# Tuning a nanobody against an acyl carrier protein

A tryptophan sits on a helix at one side of this binding site, offering a broad ring to an approaching binder. The target is an acyl carrier protein from Paracoccaceae, and the binder is a nanobody. Nothing here was made or tested: structures and binding effects alike are computed.

Target sequence: MTGNSTDLCELIRAVLSEAVGSDLGPEDDFFAAGGDSLAAEQVLAALSTRLSRPVEGWMLLDHPTATSLAAALSATR

Starting nanobody: QVQLVESGGGLVQAGGSLRLSCTASGYTGTPDIMAWYRQAPGKERELVAAIFRDGVIFYADSVKGRFTISRDNTKNTVSLQMDSLKPEDTAVYYCNARIINRGPSRTLDFWGQGTQVTVSS

Predicted starting complex, target first:
């Protein structure tokens, strides 16, 4: 439940998957899988709430996979 | 064949302004996302700004309040107005267009060749 970047990666993967309506792997690109502006805003709101920190659109655009976004968020603490 | 052609780069003094422009040709639809990325020597390519077809805009923190992205969907043109330029904005700027796929996953991602922006102190 608590933990490291692996736990964060799974949280992000689940949020991305829910927003696009399909089960994304940790290396699947959110936008390539159908993530549009509405889905992106849903992801940003959900992650910001769950992580109690701002998760902004540029982060998702730069790091559109669960693995890459987890790494980026871990690095910016 | 989709082709992205950037223009407007150059040399400018710190505090100055430049306007970049990019047109996507060879695509009959409208790209879902148009964006500007940049890469400075020795650094990874990073997002500067992106604008969705519906007008939703994301900016990198480092450029908020100084740069303005806009697009013309009838011409598939994206522009980046860069004001209050700093030496750390020096980079090759790349235009990017993405098409969001609603079917089987695949990357539909197109890049320009880049335009140099150099900001002298």
């Amino acid at each position: 439940m608590t933990g490291n970047s692996t736990d964060l990666c799974e949280l992000i993967r689940a949020v991305l998957s829910e927003a696009v309506g399909s089960d994304l792997g940790p290396e699947d690109d959110f936008f390539a899988a159908g993530g549009d502006s509405l889905a992106a805003e849903q992801v940003l709101a959900a992650l910001s709430t769950r992580l109690s920190r701002p998760v902004e659109g540029w982060m998702l655009l730069d790091h559109p996979t669960a693995t890459s976004l987890a790494a980026a968020l871990s690095a910016t603490r | 064949q989709v082709q992205l052609v950037e223009s407007g780069g150059g040399l400018v003094q710190a505090g100055g302004s430049l306007r970049l422009s990019c047109t996507a040709s060879g695509y009959t639809g409208t790209p879902d996302i148009m964006a500007w990325y940049r890469q400075a020597p020795g650094k990874e390519r990073e997002l500067v700004a992106a604008i969705f077809r519906d007008g939703v805009i994301f900016y990198a923190d480092s450029v908020k309040g100084r740069f303005t992205i806009s697009r013309d969907n009838t011409k598939n043109t994206v522009s980046l107005q860069m004001d209050s330029l700093k030496p750390e904005d020096t980079a090759v700027y790349y235009c990017n267009a993405r098409i969001i796929n609603r079917g089987p996953s695949r990357t539909l991602d197109f890049w320009g060749q880049g335009t140099q922006v150099t900001v002298s102190s």

Numbering runs sequentially along each chain, without an antibody scheme. Besides that tryptophan, Trp58, the target presents greasy Phe31, Leu44 and Leu61, polar Ser37, and acidic residues including Glu41, Glu56 and Asp62.

Every mutation is in the nanobody, whose binding loops are CDR1, CDR2 and CDR3. Each mutant is compared with the template, the best design so far.

## 1. Ile100Val/Arg106Val

In CDR3, Ile100 rests against the target's Gly34, and Arg106 grazes its Ala32. The predicted effect of changing both to valine is weaker binding, so the template stays.

Val100 only brushes the target's Phe31, Gly34 and Gly35, while Val106 remains marginal. The shorter side chain at 100 may fall short in this version of the loop.

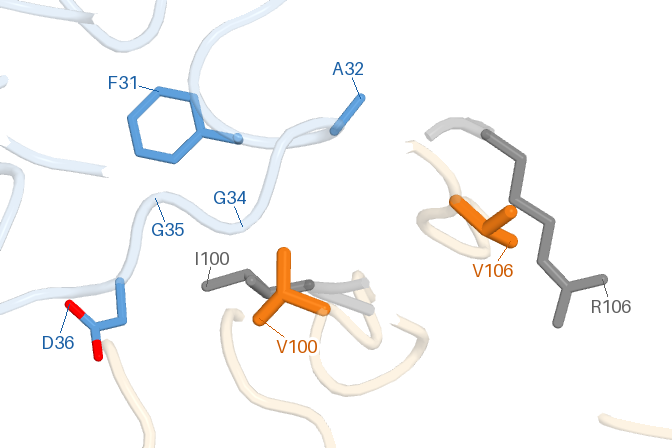
Ile100Val/Arg106Val near the target's Phe31, Ala32 and Gly34, with old side chains gray, new ones orange and target residues blue. Each close-up shows one of several predicted models, with close polar atoms joined by dashes; the text follows the consensus of the predictions, so the two can differ.

## 2. Phe52Tyr/Phe58Leu/Tyr59Val/Arg98Leu

In CDR2, Phe52 lies against the target's Phe31 and Ser37, Phe58 covers its Glu41, Leu44, Gly57 and Leu61, and Tyr59 skims its Trp58. CDR3's Arg98 hydrogen-bonds to the target's Leu61 backbone. With these mutations in place, predicted affinity is much lower.

No reliable pose emerges. Leucine cannot make arginine's hydrogen bond and covers less than phenylalanine, but the blame cannot be apportioned.

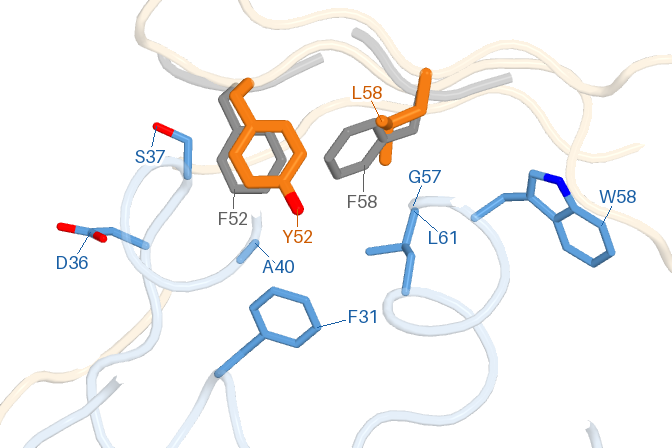
Phe58Leu and Phe52Tyr beside the target's Phe31, Ser37 and Leu61.

## 3. Arg102Val/Pro104Arg/Arg106Val/Leu108Tyr

Within CDR3, Arg102 hydrogen-bonds to the target's Gly34 backbone and Arg106 grazes its Ala32. Pro104 and Leu108 have no lasting contact. The complex is expected to form more readily, and this mutant becomes the template.

Val102 leans on Gly34, while the other new residues add no firm contact. Elsewhere, framework Tyr37 gains a hydrogen bond to the target's Asp62 and Thr107 meets its Phe31, though Phe58 leaves Glu41 and Ile100 leaves Gly34. The benefit may come from the loop resettling.

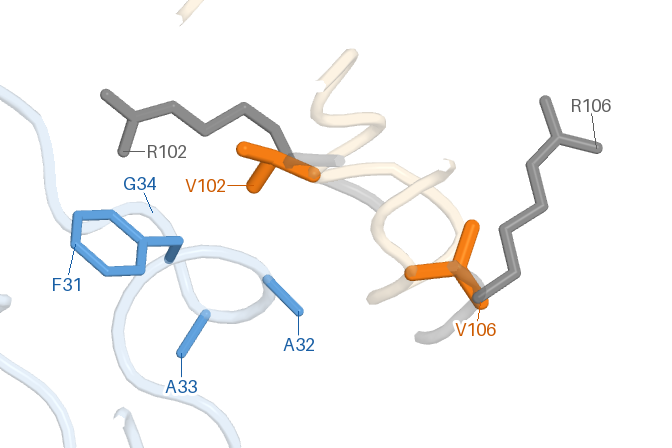
Arg102Val and Arg106Val near the target's Ala32 and Gly34, with the old binder laid onto the new pose.

## 4. Phe58Asn/Arg98Phe

Phe58 covers the target's Leu44, Gly57 and Leu61, and Arg98 bonds to that Leu61's backbone. After these mutations, the nanobody is predicted to bind far more loosely.

Its placement becomes uncertain. Polar asparagine seems a poor partner for leucines, and phenylalanine's ring cannot replace the backbone hydrogen bond. Either could be responsible.

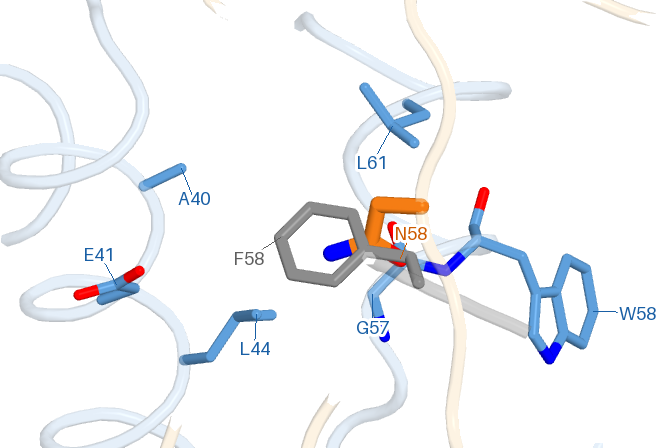
Phe58Asn facing the target's Leu44, Gly57 and Leu61.

## 5. Ile100Val/Asn101Asp/Asp109Asn

In CDR3, Ile100 now sits against the target's Phe31, Asn101 skims its Ala32, and Asp109 has no steady partner. Modelled binding improves over the template, and all three mutations are kept.

Val100 touches both Phe31 and Ala32, while Thr107 gives up its packing against them. Asp101 stays peripheral and Asn109 finds no partner. Ile100Val was also in the weaker mutant 1, so its value may depend on the surrounding loop, or its companions may deserve the credit.

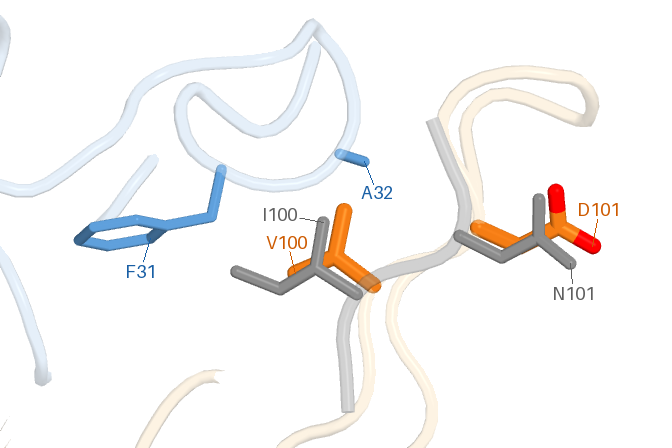
Ile100Val and Asn101Asp beside the target's Phe31 and Ala32.

## 6. Val100Ile/Val106Ile/Thr107Ile

Val100 contacts the target's Phe31 and Ala32, Val106 grazes Ala32, and Thr107 hydrogen-bonds to that alanine's backbone. Relative to the template, predicted binding deteriorates.

Ile100 keeps only Phe31, and Ile106 stays marginal. Ile107 presses against Phe31 and Ala32 but has no hydroxyl, suggesting that extra grease does not repay the lost hydrogen bond.

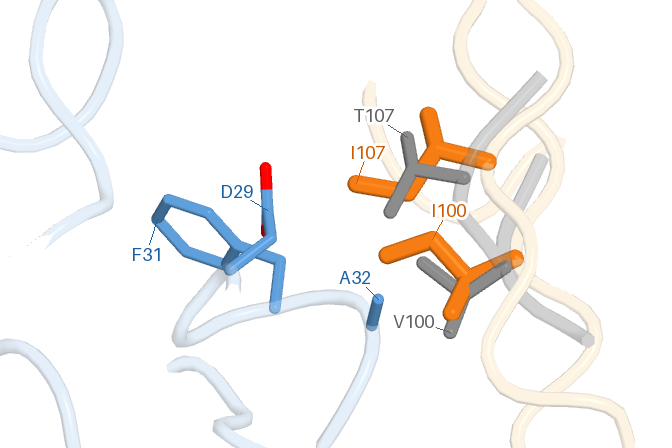
Thr107Ile and Val100Ile near the target's Asp29, Phe31 and Ala32.

## 7. Phe52Tyr/Tyr59Leu/Ser105Asp

Phe52 meets the target's Phe31 and Ser37, while Tyr59 and Ser105 lightly touch its Trp58 and Ala32, respectively. The computed effect is much weaker binding.

The model cannot place this mutant with confidence. Phe52Tyr, shared with mutant 2, is a suspect because its hydroxyl needs space and a polar partner. Asp105 also adds negative charge near an acidic target.

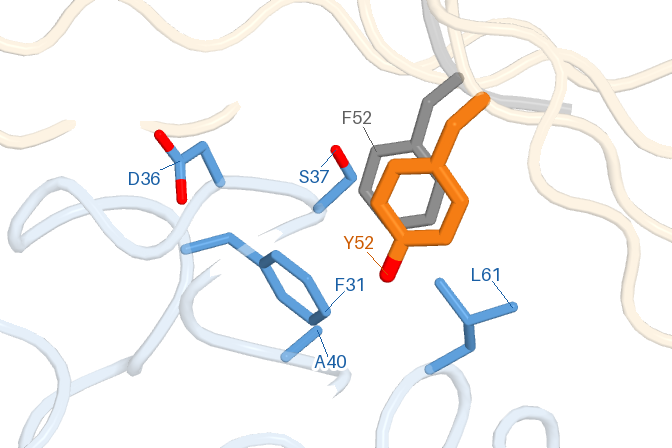
Phe52Tyr beside the target's Phe31, Asp36 and Ser37.

## 8. Val56Thr/Thr107Tyr

CDR2's Val56 rests on the target's Ser37, and Thr107 bonds to its Ala32 backbone. Once both mutations are in the sequence, expected affinity is lower.

Thr56 keeps the Ser37 contact, but Tyr107 merely lies against Ala32. The binder's Tyr37 loses the target's Asp62 and Val100 loses Phe31, although Leu47, Phe52 and Phe58 pick up Asp62's backbone, Asp36 and Ala40, respectively. As in mutant 6, losing threonine's hydrogen bond may matter.

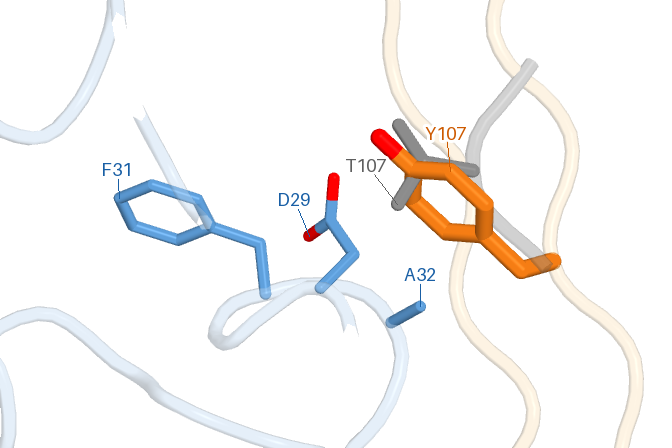
Thr107Tyr near the target's Asp29, Phe31 and Ala32.

## 9. Asp54Asn/Phe58Pro/Tyr59Met/Asp101Ser

CDR2's Asp54 hydrogen-bonds to the target's Ser37, and Phe58 covers its Leu44, Gly57 and Leu61. Tyr59 and Asp101 make glancing contacts with its Trp58 and Ala32. The complex is predicted to form much less readily.

There is no trustworthy pose. Proline at 58 removes the aromatic ring and may distort the backbone, though the other mutations could contribute.

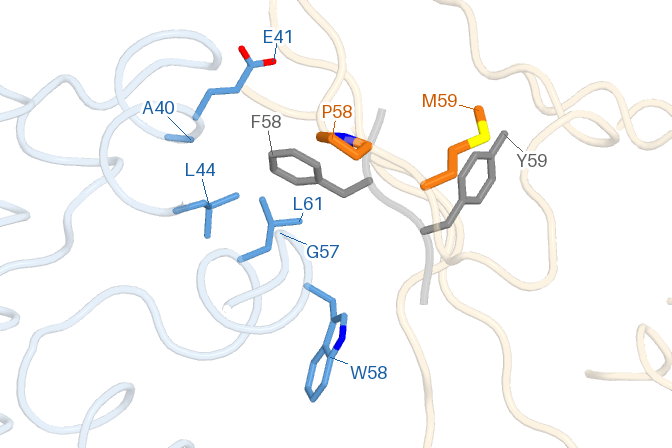
Phe58Pro and Tyr59Met near the target's Leu44, Trp58 and Leu61.

## 10. Phe52Arg/Asp54Arg/Val56Gly/Val106Phe

Phe52, Asp54 and Val56 surround the target's Ser37, with Phe52 also reaching its Phe31. Val106 skims its Ala32. After these mutations, modelled binding is far looser.

No dependable arrangement appears. Arginines might seem suited to an acidic target, but these changes probably dismantle the close fit around Ser37.

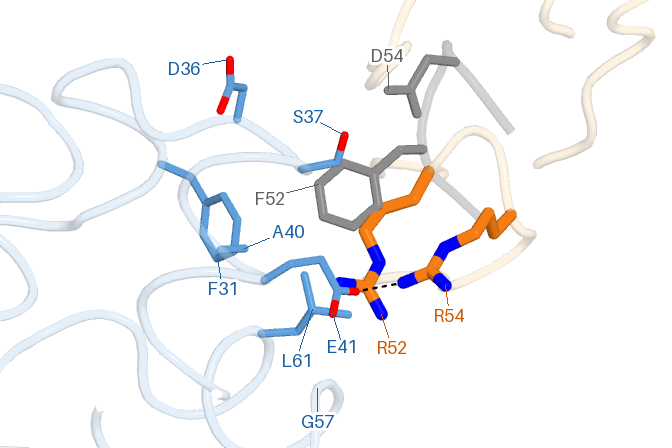
Phe52Arg and Asp54Arg near the target's Phe31, Ser37 and Glu41.

## 11. Asp32Asn/Gly55Arg/Arg98Lys/Val100Pro

CDR1's Asp32 and CDR2's Gly55 have no steady contacts. Arg98 lies against the target's Leu61 and bonds to its backbone, while Val100 touches its Phe31 and Ala32. Predicted binding falls well below the template's.

The pose shifts. Arg55 gains a hydrogen bond to the target's Ser37 and a salt bridge to its Glu41. However, Lys98 only brushes Leu61 and Asp62, Pro100 keeps just Ala32, and Asn32 grazes Phe31. Asp54 and Val56 lose Ser37, and Phe58 loses Leu44. The salt bridge and some fresh CDR2 packing apparently cannot compensate.

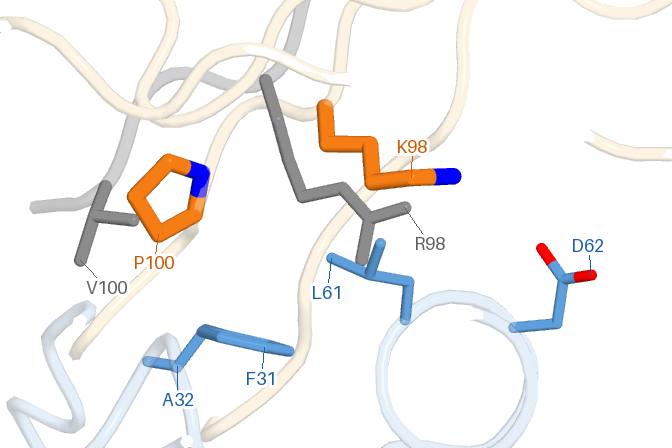
Val100Pro and Arg98Lys near the target's Phe31, Ala32, Leu61 and Asp62.

## 12. Ile33Ser/Phe52Thr/Val102Leu

CDR1's Ile33 spans the target's Phe31 and Leu61, Phe52 meets its Phe31 and Ser37, and Val102 now only skims its Ala32 and Gly34. Against the template, computed binding deteriorates sharply.

The pose is unresolved. Small polar residues at 33 and 52 would plausibly leave the target's Phe31 poorly covered.

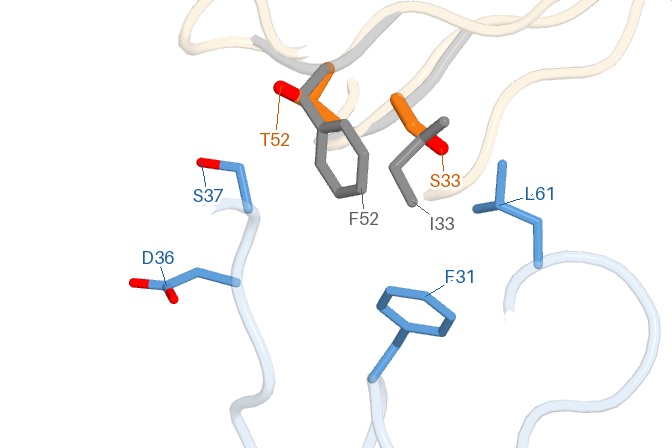
Phe52Thr and Ile33Ser near the target's Phe31, Ser37 and Leu61, with the mutant laid onto the template's pose.

## 13. Val56Ile/Phe58Gly/Val100Thr/Val102Pro

Val56 touches the target's Ser37, and Phe58 its Leu44, Gly57 and Leu61. Val100 meets its Phe31 and Ala32, with Val102 at the fringe. The predicted effect is much weaker binding.

The model finds no convincing placement. Glycine at 58 would leave the leucine patch bare, and threonine brings polarity to a greasy contact at 100.

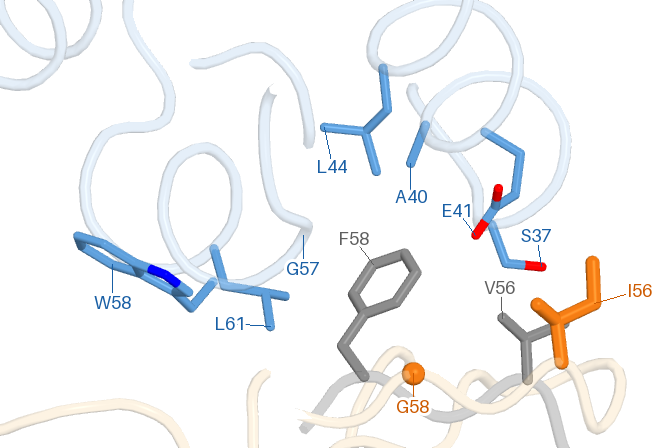
Phe58Gly and Val56Ile near the target's Ser37, Leu44 and Leu61.

## 14. Arg53Ile/Tyr59Gly

In CDR2, Arg53 has no lasting contact and Tyr59 grazes the target's Trp58. With both mutations, predicted affinity is higher, making this the template.

Neither new residue adds a contact. The binder's Phe58 extends its reach to the target's Ala40 and Glu41, while framework Lys64 loses its salt bridge to the target's Glu56. Glycine may let the neighboring ring settle better, but neither mutation was tried alone.

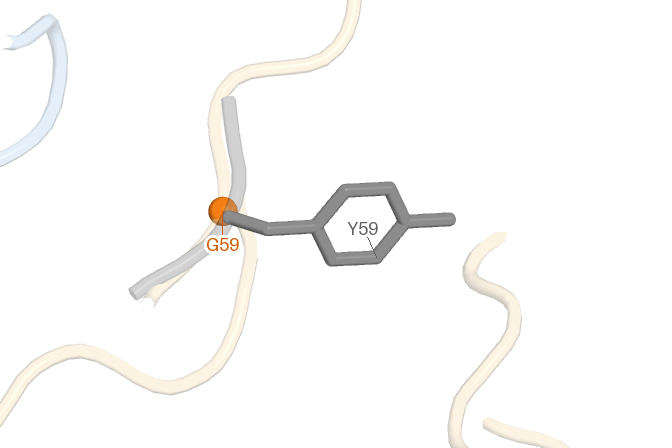
Tyr59Gly, with no target residue close enough to be drawn.

## 15. Ala50Leu/Phe58Leu/Asp101Leu/Ser105Ile

Phe58 now covers the target's Ala40, Glu41, Leu44, Gly57 and Leu61. CDR2's Ala50 brushes that Leu61, while Asp101 and Ser105 brush the target's Ala32. The complex is expected to form far less readily.

No pose is credible. As in mutant 2, leucine may be unable to stand in for the flat ring, and Leu50 could add crowding.

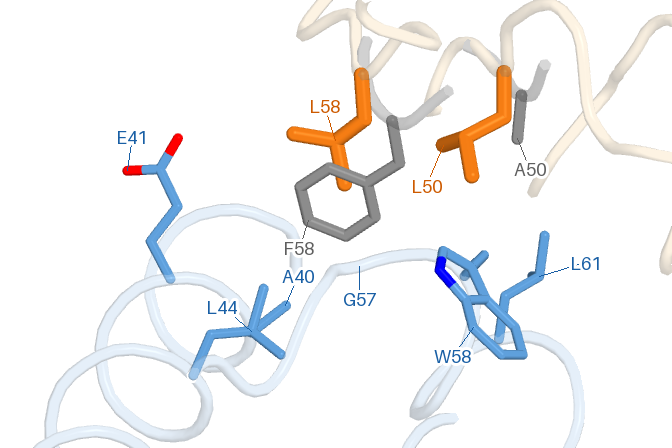
Phe58Leu and Ala50Leu beside the target's Leu44, Trp58 and Leu61.

## 16. Ile33Phe/Phe58Val/Ser105Thr

Ile33 bridges the target's Phe31 and Leu61, Phe58 covers the patch around its Leu44, and Ser105 skims its Ala32. After these mutations, the nanobody is predicted to bind much more loosely.

Phe33 keeps both partners, and Thr105 settles against Ala32. Val58 retains Gly57 and Leu61 but loses Ala40, Glu41 and Leu44, making that shrunken footprint the likeliest cause.

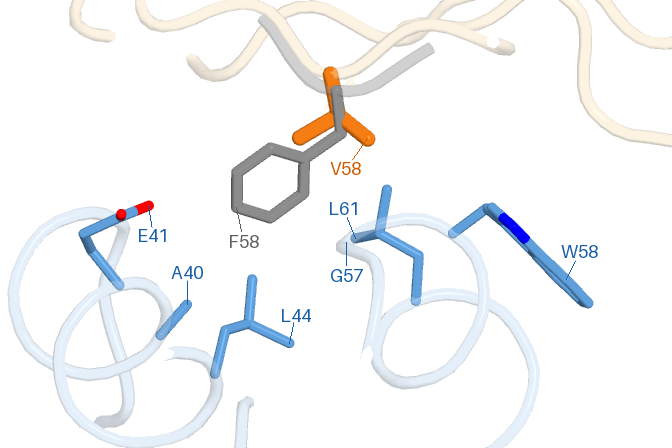
Phe58Val facing the target's Ala40, Glu41, Leu44 and Leu61.

## What this target wants

The best design is mutant 14, which also carries the mutations of mutants 3 and 5. Its interface is modelled confidently, and its predicted binding is far better than at the start.

Final nanobody: QVQLVESGGGLVQAGGSLRLSCTASGYTGTPDIMAWYRQAPGKERELVAAIFIDGVIFGADSVKGRFTISRDNTKNTVSLQMDSLKPEDTAVYYCNARIVDVGRSVTYNFWGQGTQVTVSS

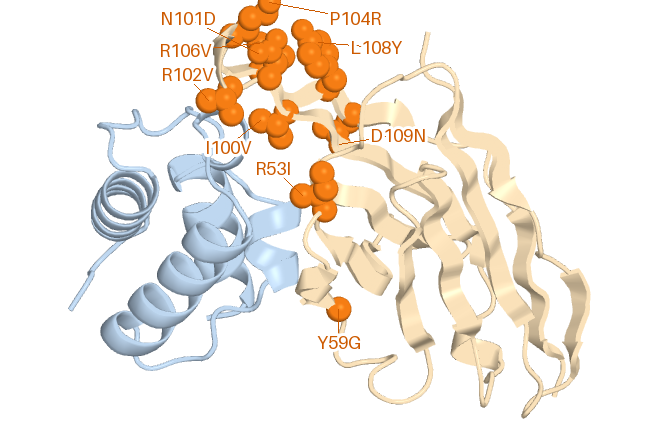
The final complex, target pale blue and binder pale orange, with side chains that differ from the start as orange spheres.

The predictions favor phenylalanine at binder position 58, over the target's leucine patch, and at 52, against its Phe31 and Ser37. Every mutant replacing either fared far worse, though always with other changes. Hydrophobic Ile33 and Val100 complete the cover of Phe31, and framework Leu47 meets Trp58.

Around this core, the predictions favor well-placed hydrogen bonds: binder Asp54 to the target's Ser37, Tyr37 to its Asp62, Arg98 to its Leu61 backbone, and Thr107 to its Ala32 backbone.

The room for improvement appears to lie in CDR3 and at peripheral CDR2 positions. The predictions argue against shrinking the aromatic anchors, trading hydrogen bonds for bulk, or adding positive charge at the expense of the fit around the target's Ser37.